Minibinder variants against a recombinase catalytic domain protein

The target is a resolvase/invertase-type recombinase catalytic domain-containing protein from Pseudomonadota.

Target sequence: MAKFDRTFVRFVCYRRVESQKQRLGLFQAFDEARDCDFAPSWALKQIGELSDWFQQHLTVPSQFSRGGWKGRGQPGLSWFKPAAADHIRQMHQLKLALEACGVHVDILTTRDPGHIIWQDEYQVVAEPGARKF

Starting binder: SEEIERRIERLLERLRRMLERGQYDEESFRVGRELAAEIRRLNRLDRRRARRYRKRLRAVLKAAGPDAAHLAAVIMAAVYPLDSVSARRFNPQ

Structure prediction before any mutation:
């Protein structure tokens, strides 16, 4: 319990783009996996319900780079704050449902998300100080 | 519903035109966010059609290139509410 007090969490998946691995958001990866022909009905239902839950309980960040409206930089990375216990719990449920659909999900953690560009109670958008994640 | 889809089509075409002329400002963000909200509404009624619109929106944002990276990240986060937190690079050229 206490060891997550200062730990930020991301859930990611990867796909290859032109011989390079690219990190994707979980719902984007699900859409791009094309056929969920083998997906159990329980998993598809759960993904839908979790999508609705996050739409109601997680604010869409308003800023992803320091450049503002005219900025040209790369977007920062989003992390769940340690305090977002309910959100992290729901993300674990989403991971299980996505993996039942053939979408592999990795969990990344850090104690230093980098330079915070935007944040609210549950999440940060941060520019990484080192390109380790 | 057909009404939601008609709004989506209008918003998608409007956003495409704005981005083609290089308009990356508060108005193009507002159009993109409204479009994302309508796609999320459609997703509750017809998930397959909503997925097709999400794919089309991604193509429009990708075609705008690296100058639209910030706008693209915000709009895609609104379409996929988890994805800003699941952390991805949208449209790394």
């Amino acid at each position: 319990m206490a060891k997550f007090d200062r730990t930020f969490v991301r859930f990611v998946c990867y796909r290859r783009v032109e011989s390079q691995k690219q990190r994707l958001g979980l719902f984007q990866a699900f859409d791009e996996a094309r056929d969920c022909d083998f997906a159990p009905s329980w998993a598809l239902k759960q993904i839908g319900e979790l999508s609705d839950w996050f739409q109601q309980h997680l604010t869409v960040p308003s800023q992803f780079s320091r450049g503002g409206w005219k900025g040209r930089g790369q977007p920062g990375l989003s992390w769940f704050k340690p305090a977002a216990a309910d959100h992290i719990r729901q993300m674990h449920q989403l991971k299980l449902a996505l993996e039942a659909c053939g979408v592999h999900v990795d969990i990344l953690t850090t104690r230093d998300p980098g330079h915070i560009i935007w944040q609210d109670e549950y999440q940060v958008v941060a520019e990484p100080g080192a390109r380790k994640f | 519903s057909e009404e939601i889809e008609r709004r989506i089509e209008r918003l998608l075409e409007r956003l495409r035109r704005m981005l083609e002329r290089g308009q990356y400002d508060e108005e193009s963000f507002r159009v993109g966010r409204e479009l994302a909200a309508e796609i999320r509404r459609l997703n509750r009624l017809d998930r397959r059609r909503a997925r097709r619109y999400r794919k089309r929106l991604r193509a429009v944002l990708k075609a705008a290139g690296p100058d639209a990276a910030h706008l693209a990240a915000v709009i895609m986060a609104a379409v996929y509410p988890l994805d800003s937190v699941s952390a991805r690079r949208f449209n790394p050229q």

All structures and binding outcomes here are computed predictions, not experimental measurements.

Variant 1 is Y80->H. The binder's loop tyrosine lies against target F27, Q28 and D31 and hydrogen bonds to D31. A quick pass predicts much weaker binding, with no reliable placement on the target. Histidine may be too small to do both jobs. The starting binder remains the parent.

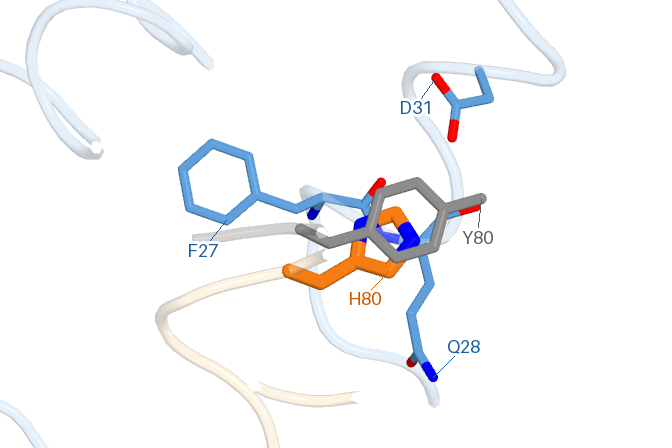
Y80->H beside target F27, Q28 and D31, with the old side chain gray, the new one orange and target residues blue. These views use one predicted model apiece and draw its polar contacts as dashes; the discussion ignores those that don't recur across predictions.

Variant 2 is R89->S, at a loop arginine that only grazes target Q22, R23, Q74 and R131. With it, the binder is expected to bind more tightly. Serine just brushes Q22, and the binder shifts, bringing its R40 against target V60. Removing a positive charge near target arginines plausibly helps. This becomes the parent.

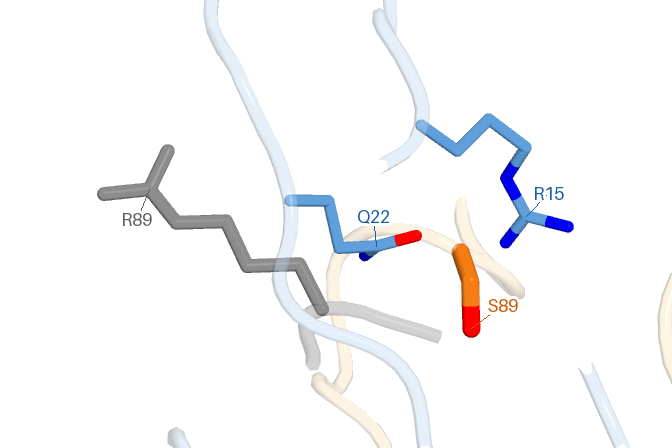
R89->S near target R15 and Q22, with the old binder overlaid on the new pose.

Variant 3 is L82->K. This loop leucine nestles among target F27, F54, L58 and M91. Relative to the parent, predicted binding deteriorates sharply. No dependable complex forms, probably because burying a charge in a hydrophobic pocket is costly.

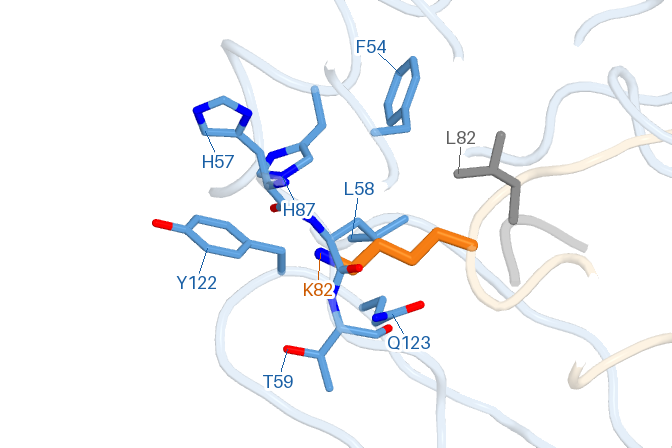
L82->K overlaid on the parent's pose, near target F54, H57 and L58.

Variant 4 combines R51->N, H70->Y and A77->I. In helix 3, R51 hydrogen bonds to the backbone of target D31. In helix 4, H70 bonds to target S65, G68, G71 and G73, and A77 touches target F64. A quick pass predicts a large loss, with the binding mode unresolved. Disrupted hydrogen bonds could be responsible, but no substitution is isolated.

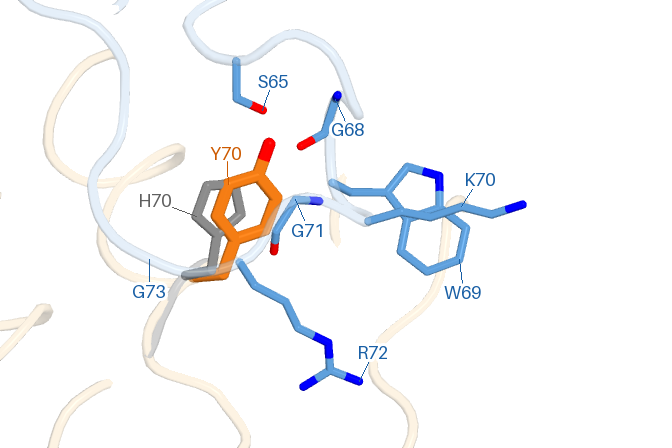
H70->Y overlaid on the parent's pose, beside target S65 and G68 through G73.

Variant 5 pairs Y80->L with V85->H. Y80 contacts target F27, Q28 and D31, while loop residue V85 skims target Q28 and P75. With both, the binder is expected to bind far less tightly, and it finds no settled position. Losing the tyrosine is the likelier cause, given Y80->H.

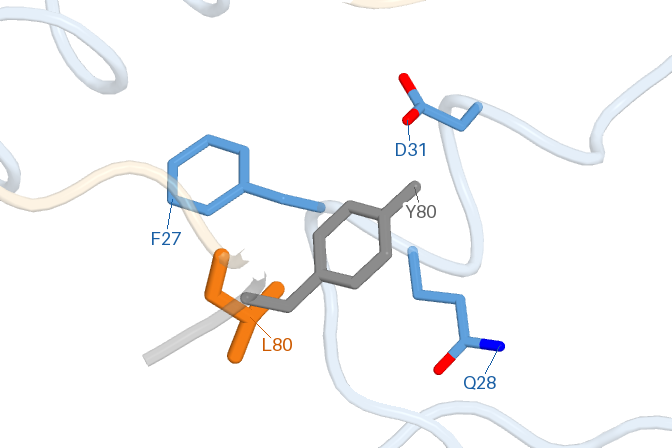
Y80->L overlaid on the parent's pose, with target F27, Q28 and D31.

Variant 6 is S86->N, at a loop serine that scarcely meets target R23 and Q74. Relative to the parent, predicted binding deteriorates. Asparagine reaches target L24, but binder E26, R40 and N43 lose contacts with target W69, V60 and S51, respectively. The local gain seems not to repay those losses.

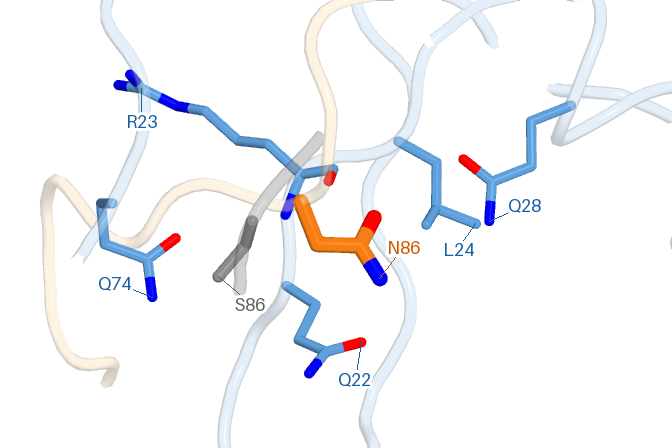
S86->N among target R23, L24 and Q74.

Variant 7 is R33->V, in helix 2, where arginine hydrogen bonds to the backbone of target P61. A quick pass suggests this hurts modelled binding. Valine makes no lasting contact, and the binder shifts, meeting target W69 with Y24 instead of D25 and E26. The long hydrogen bond donor probably helps position the helix.

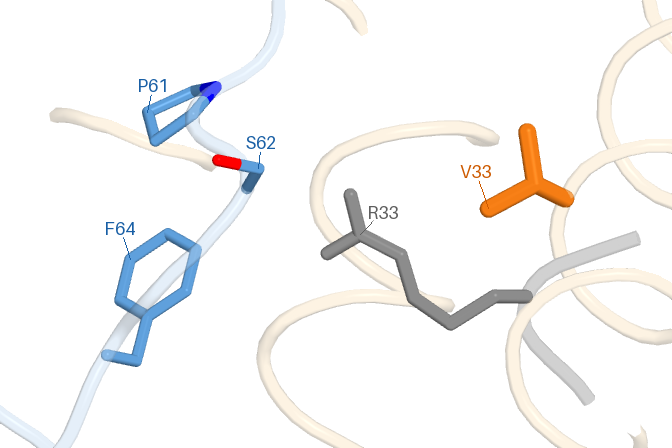
R33->V beside target P61, S62 and F64.

Variant 8 pairs R40->M with A87->N. R40, in helix 2, touches target V60 and bonds through its backbone to target Q55; loop residue A87 grazes target G73 to P75. With these, the binder is expected to bind less tightly. In a shifted pose, M40 touches target Q55 and N87 bonds to the backbone of target G76. Lost helix 2 contacts with target S51 and Q56 may outweigh this.

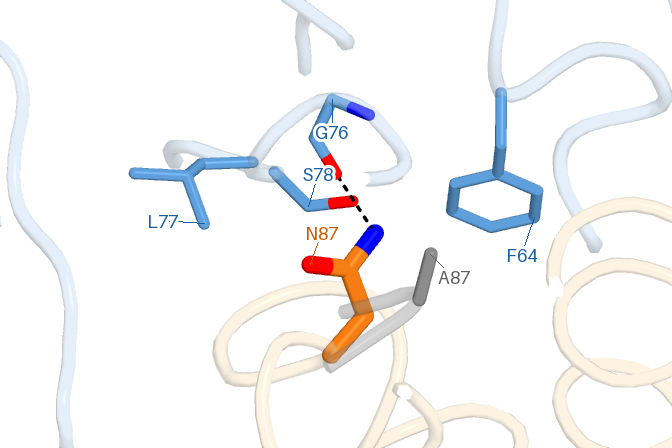
A87->N near target G76 and L77, with the old binder overlaid on the new pose.

Variant 9 combines V74->M, Y80->K and R88->H. V74, in helix 4, rests on target F64, Y80 spans target F27, Q28 and D31, and loop residue R88 hardly reaches the target. Relative to the parent, predicted binding falls steeply, leaving no credible complex. This fits a need for Y80, though the other substitutions may contribute.

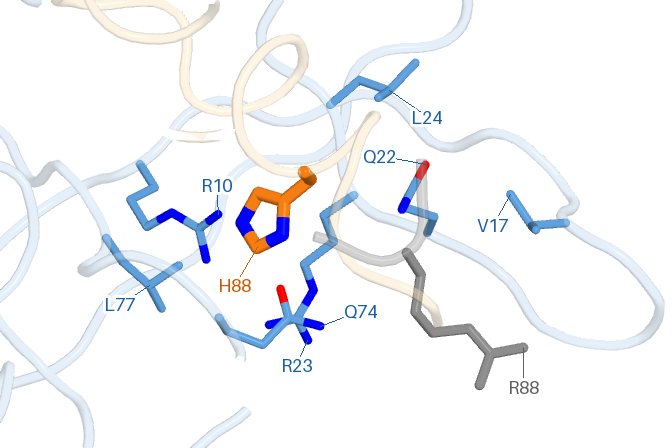
R88->H overlaid on the parent's pose, near target Q22, R23 and Q74.

Variant 10 pairs D25->W with L82->D. Loop residue D25 touches target W69, and L82 occupies the pocket around target F27 and F54. A quick pass predicts severe harm, and the binder cannot be placed reliably. As with lysine, a charge at position 82 is the likely problem, although W25 is not tested separately.

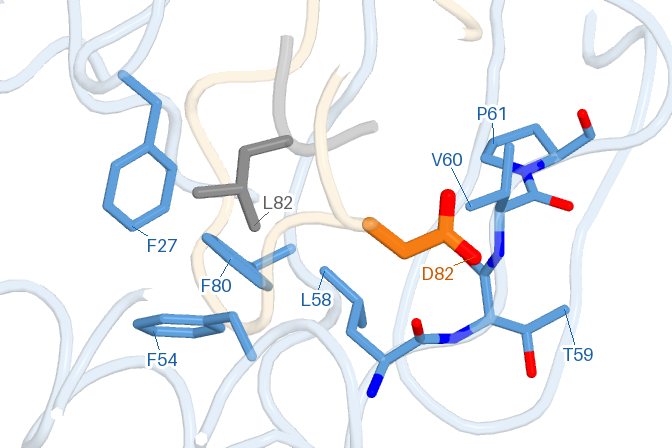
L82->D overlaid on the parent's pose, among target F27, F54 and L58.

Variant 11 combines F29->E, A77->N and S89->E. F29, in helix 2, lies on target W69, A77 touches target F64, and S89 brushes target Q22. With these, the binder is expected to bind far more tightly. E29 and N77 keep the same partners, while E89 gains a salt bridge to target R15 and a hydrogen bond to target Q28, despite nearby target E32. Charge pairing would also fit the benefit of removing R89, but the credit cannot be divided. All three enter the parent.

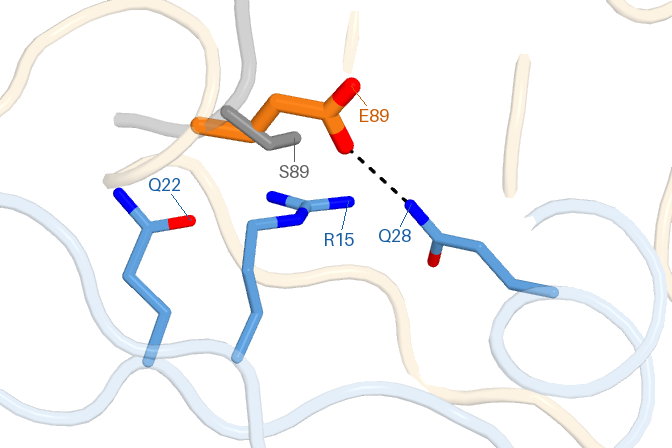
S89->E with target R15, Q22 and Q28.

Variant 12 is H70->G. The histidine now hydrogen bonds to target S65 and the G73 backbone and lies against target W69, R72 and P75. Relative to the parent, predicted binding deteriorates greatly. Glycine only skims W69, and the pose moves, suggesting that the polar ring anchors this target loop.

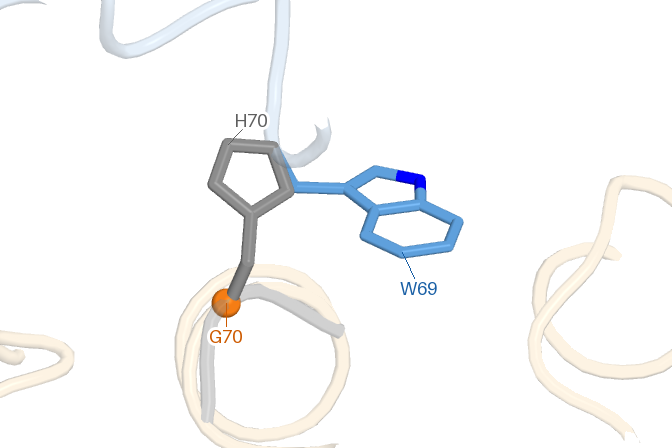
H70->G near target W69, with the old binder overlaid on the new pose.

Variant 13 pairs R33->Q with D83->F. R33 contacts target P61, S62 and F64, while loop residue D83 hydrogen bonds to the backbone of target L26, F27 and Q28. A quick pass predicts much weaker binding. Q33 hardly reaches S62, F83 rests against target L26 and M91, and binder E89 loses its salt bridge. Aspartate probably caps the start of a target helix, which phenylalanine cannot do, though losing R33 may also matter.

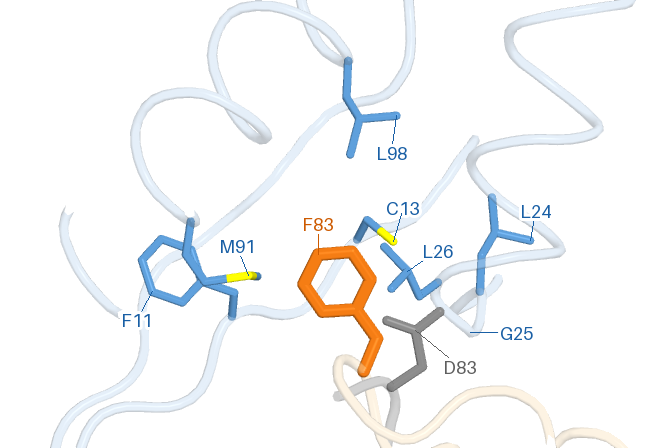
D83->F among target G25, L26 and M91.

Variant 14 combines D67->Y, L82->K and S86->A. Loop residue D67 touches target K70 and shares a backbone hydrogen bond with target G71, L82 fills its hydrophobic pocket, and S86 grazes target R23 and Q74. With these, the binder is expected to bind far less tightly, with no well-defined pose. L82->K, so damaging alone in an earlier parent, could account for it.

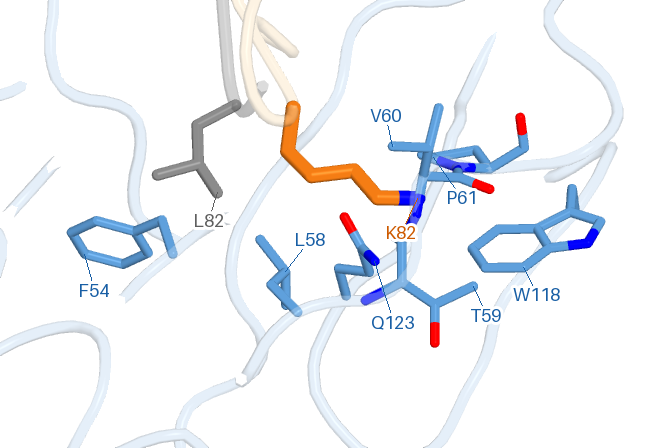
L82->K overlaid on the parent's pose, near target F54, L58 and V60.

Variant 15 is N43->L, in helix 2, where asparagine hydrogen bonds to target S51 and Q55. Relative to the parent, predicted binding drops sharply, and no trustworthy complex emerges. Leucine is similar in size but cannot make those bonds, so polarity appears essential here.

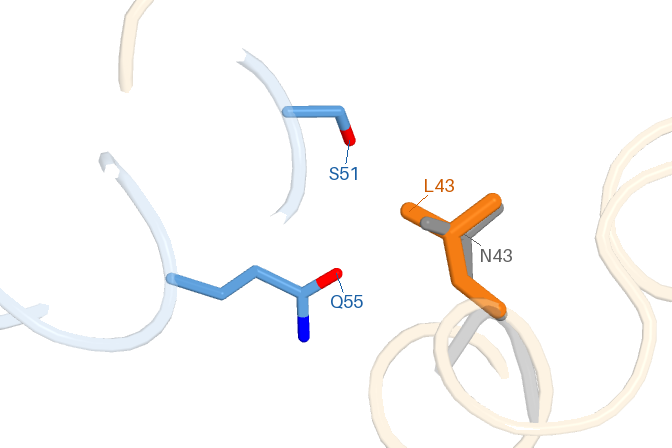
N43->L overlaid on the parent's pose, with target S51 and Q55.

Variant 16 pairs R47->K with R54->P, both in helix 3. R47 contacts target G48 and forms a salt bridge with target D52; R54 forms one with target D31. A quick pass predicts a large loss. K47 keeps its bridge, but P54 has none, and binder N43 loses its hydrogen bonds. Proline is the stronger suspect, since it removes a charge pair and may distort the helix.

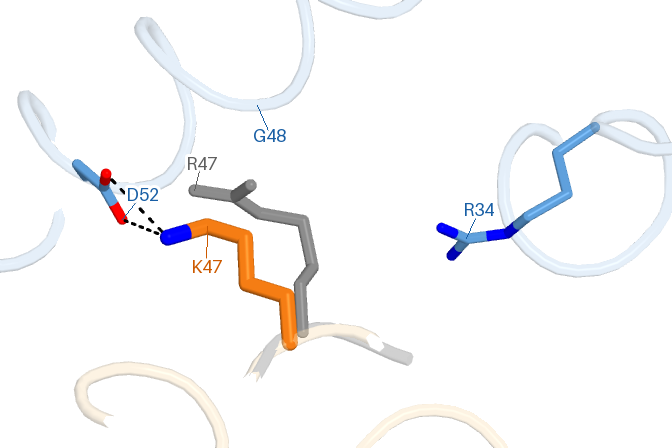
R47->K beside target R34, G48 and D52.

Variant 17 is S86->H, at the serine that skims target R23 and Q74. With it, the binder is expected to bind much less tightly. Histidine only brushes target R23 and L77, while binder R40 and N43 lose hydrogen bonds to target Q55. Together with S86->N, this suggests larger side chains fit poorly, though the local contacts do not explain why.

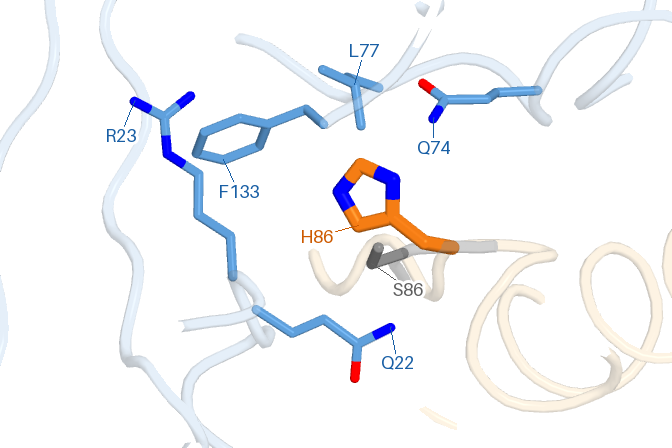
S86->H near target R23, Q74 and L77.

Variant 18 pairs V74->L with N77->L. Both old residues touch target F64, and V74 also meets target W69 and P75. Relative to the parent, predicted binding deteriorates severely. L77 stays on F64, L74 nearly leaves it, and the shifted binder loses contacts at R33 and R40. Shape may matter more here than added hydrophobicity.

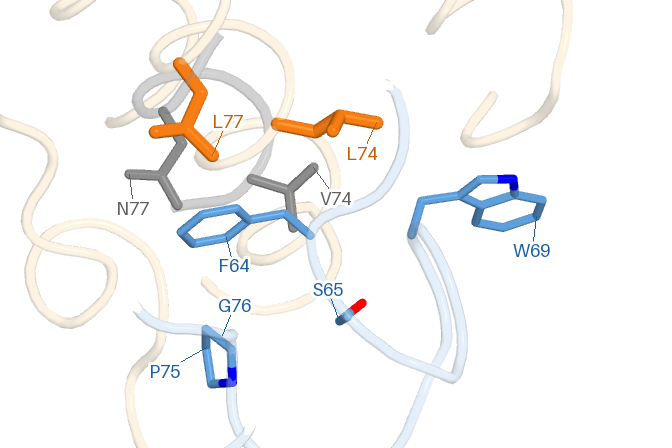
V74->L and N77->L with target F64, W69 and P75.

Variant 19 pairs E29->M with A78->W. E29 lies against target W69, while A78, in helix 4, scarcely reaches target V60 and F64. A quick pass suggests the pair helps modelled binding. M29 stays on W69, and W78 covers F64 and hydrogen bonds to the backbone of target P61, replacing the bond from binder R33. Tryptophan plausibly fills unused space, though methionine may share the credit. Both are kept.

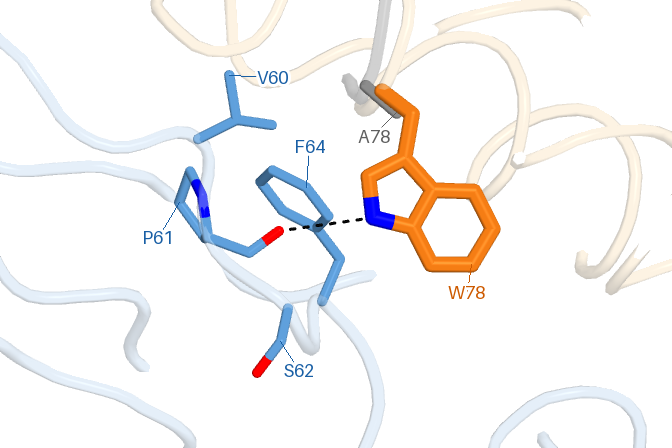
A78->W among target V60, P61, S62 and F64.

Variant 19 is the best design overall. It differs from the start by F29->M, A77->N, A78->W and R89->E, and is predicted to bind far better.

Final binder: SEEIERRIERLLERLRRMLERGQYDEESMRVGRELAAEIRRLNRLDRRRARRYRKRLRAVLKAAGPDAAHLAAVIMNWVYPLDSVSAREFNPQ

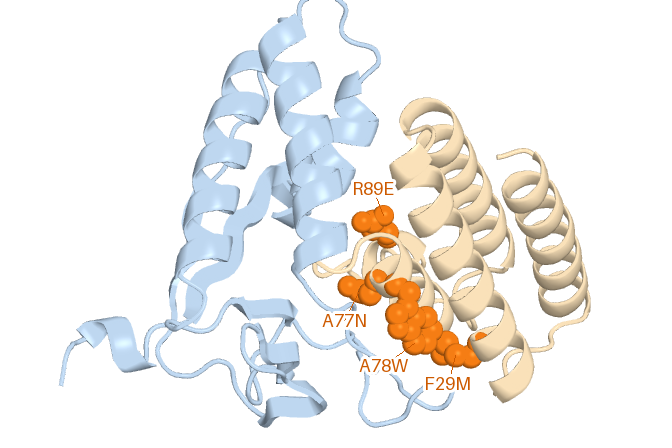
The whole final complex, with the target pale blue, the binder pale orange and side chains that differ from the start as orange spheres.

For this target, the predictions favor a binder loop with tyrosine at 80 against target F27, Q28 and D31, leucine at 82 in the hydrophobic pocket, and probably aspartate at 83 to bond to the target backbone. They also favor hydrogen bonding side chains on the binder's helices: R33 near target P61 and S62, N43 at target S51 and Q55, and H70 at the target's S65 to G73 loop. With support only from combined substitutions, they favor glutamate at 89 facing target R15, arginine at 54 facing target D31, methionine at 29 on target W69, and binder V74, N77 and W78 around target F64.

They weigh against charge at binder position 82, arginine at 89, larger residues at 86, replacing Y80, and removing the polar groups at 33, 43 or 70. Less certainly, they disfavor proline in helix 3 and bulky aliphatic residues at 74 and 77.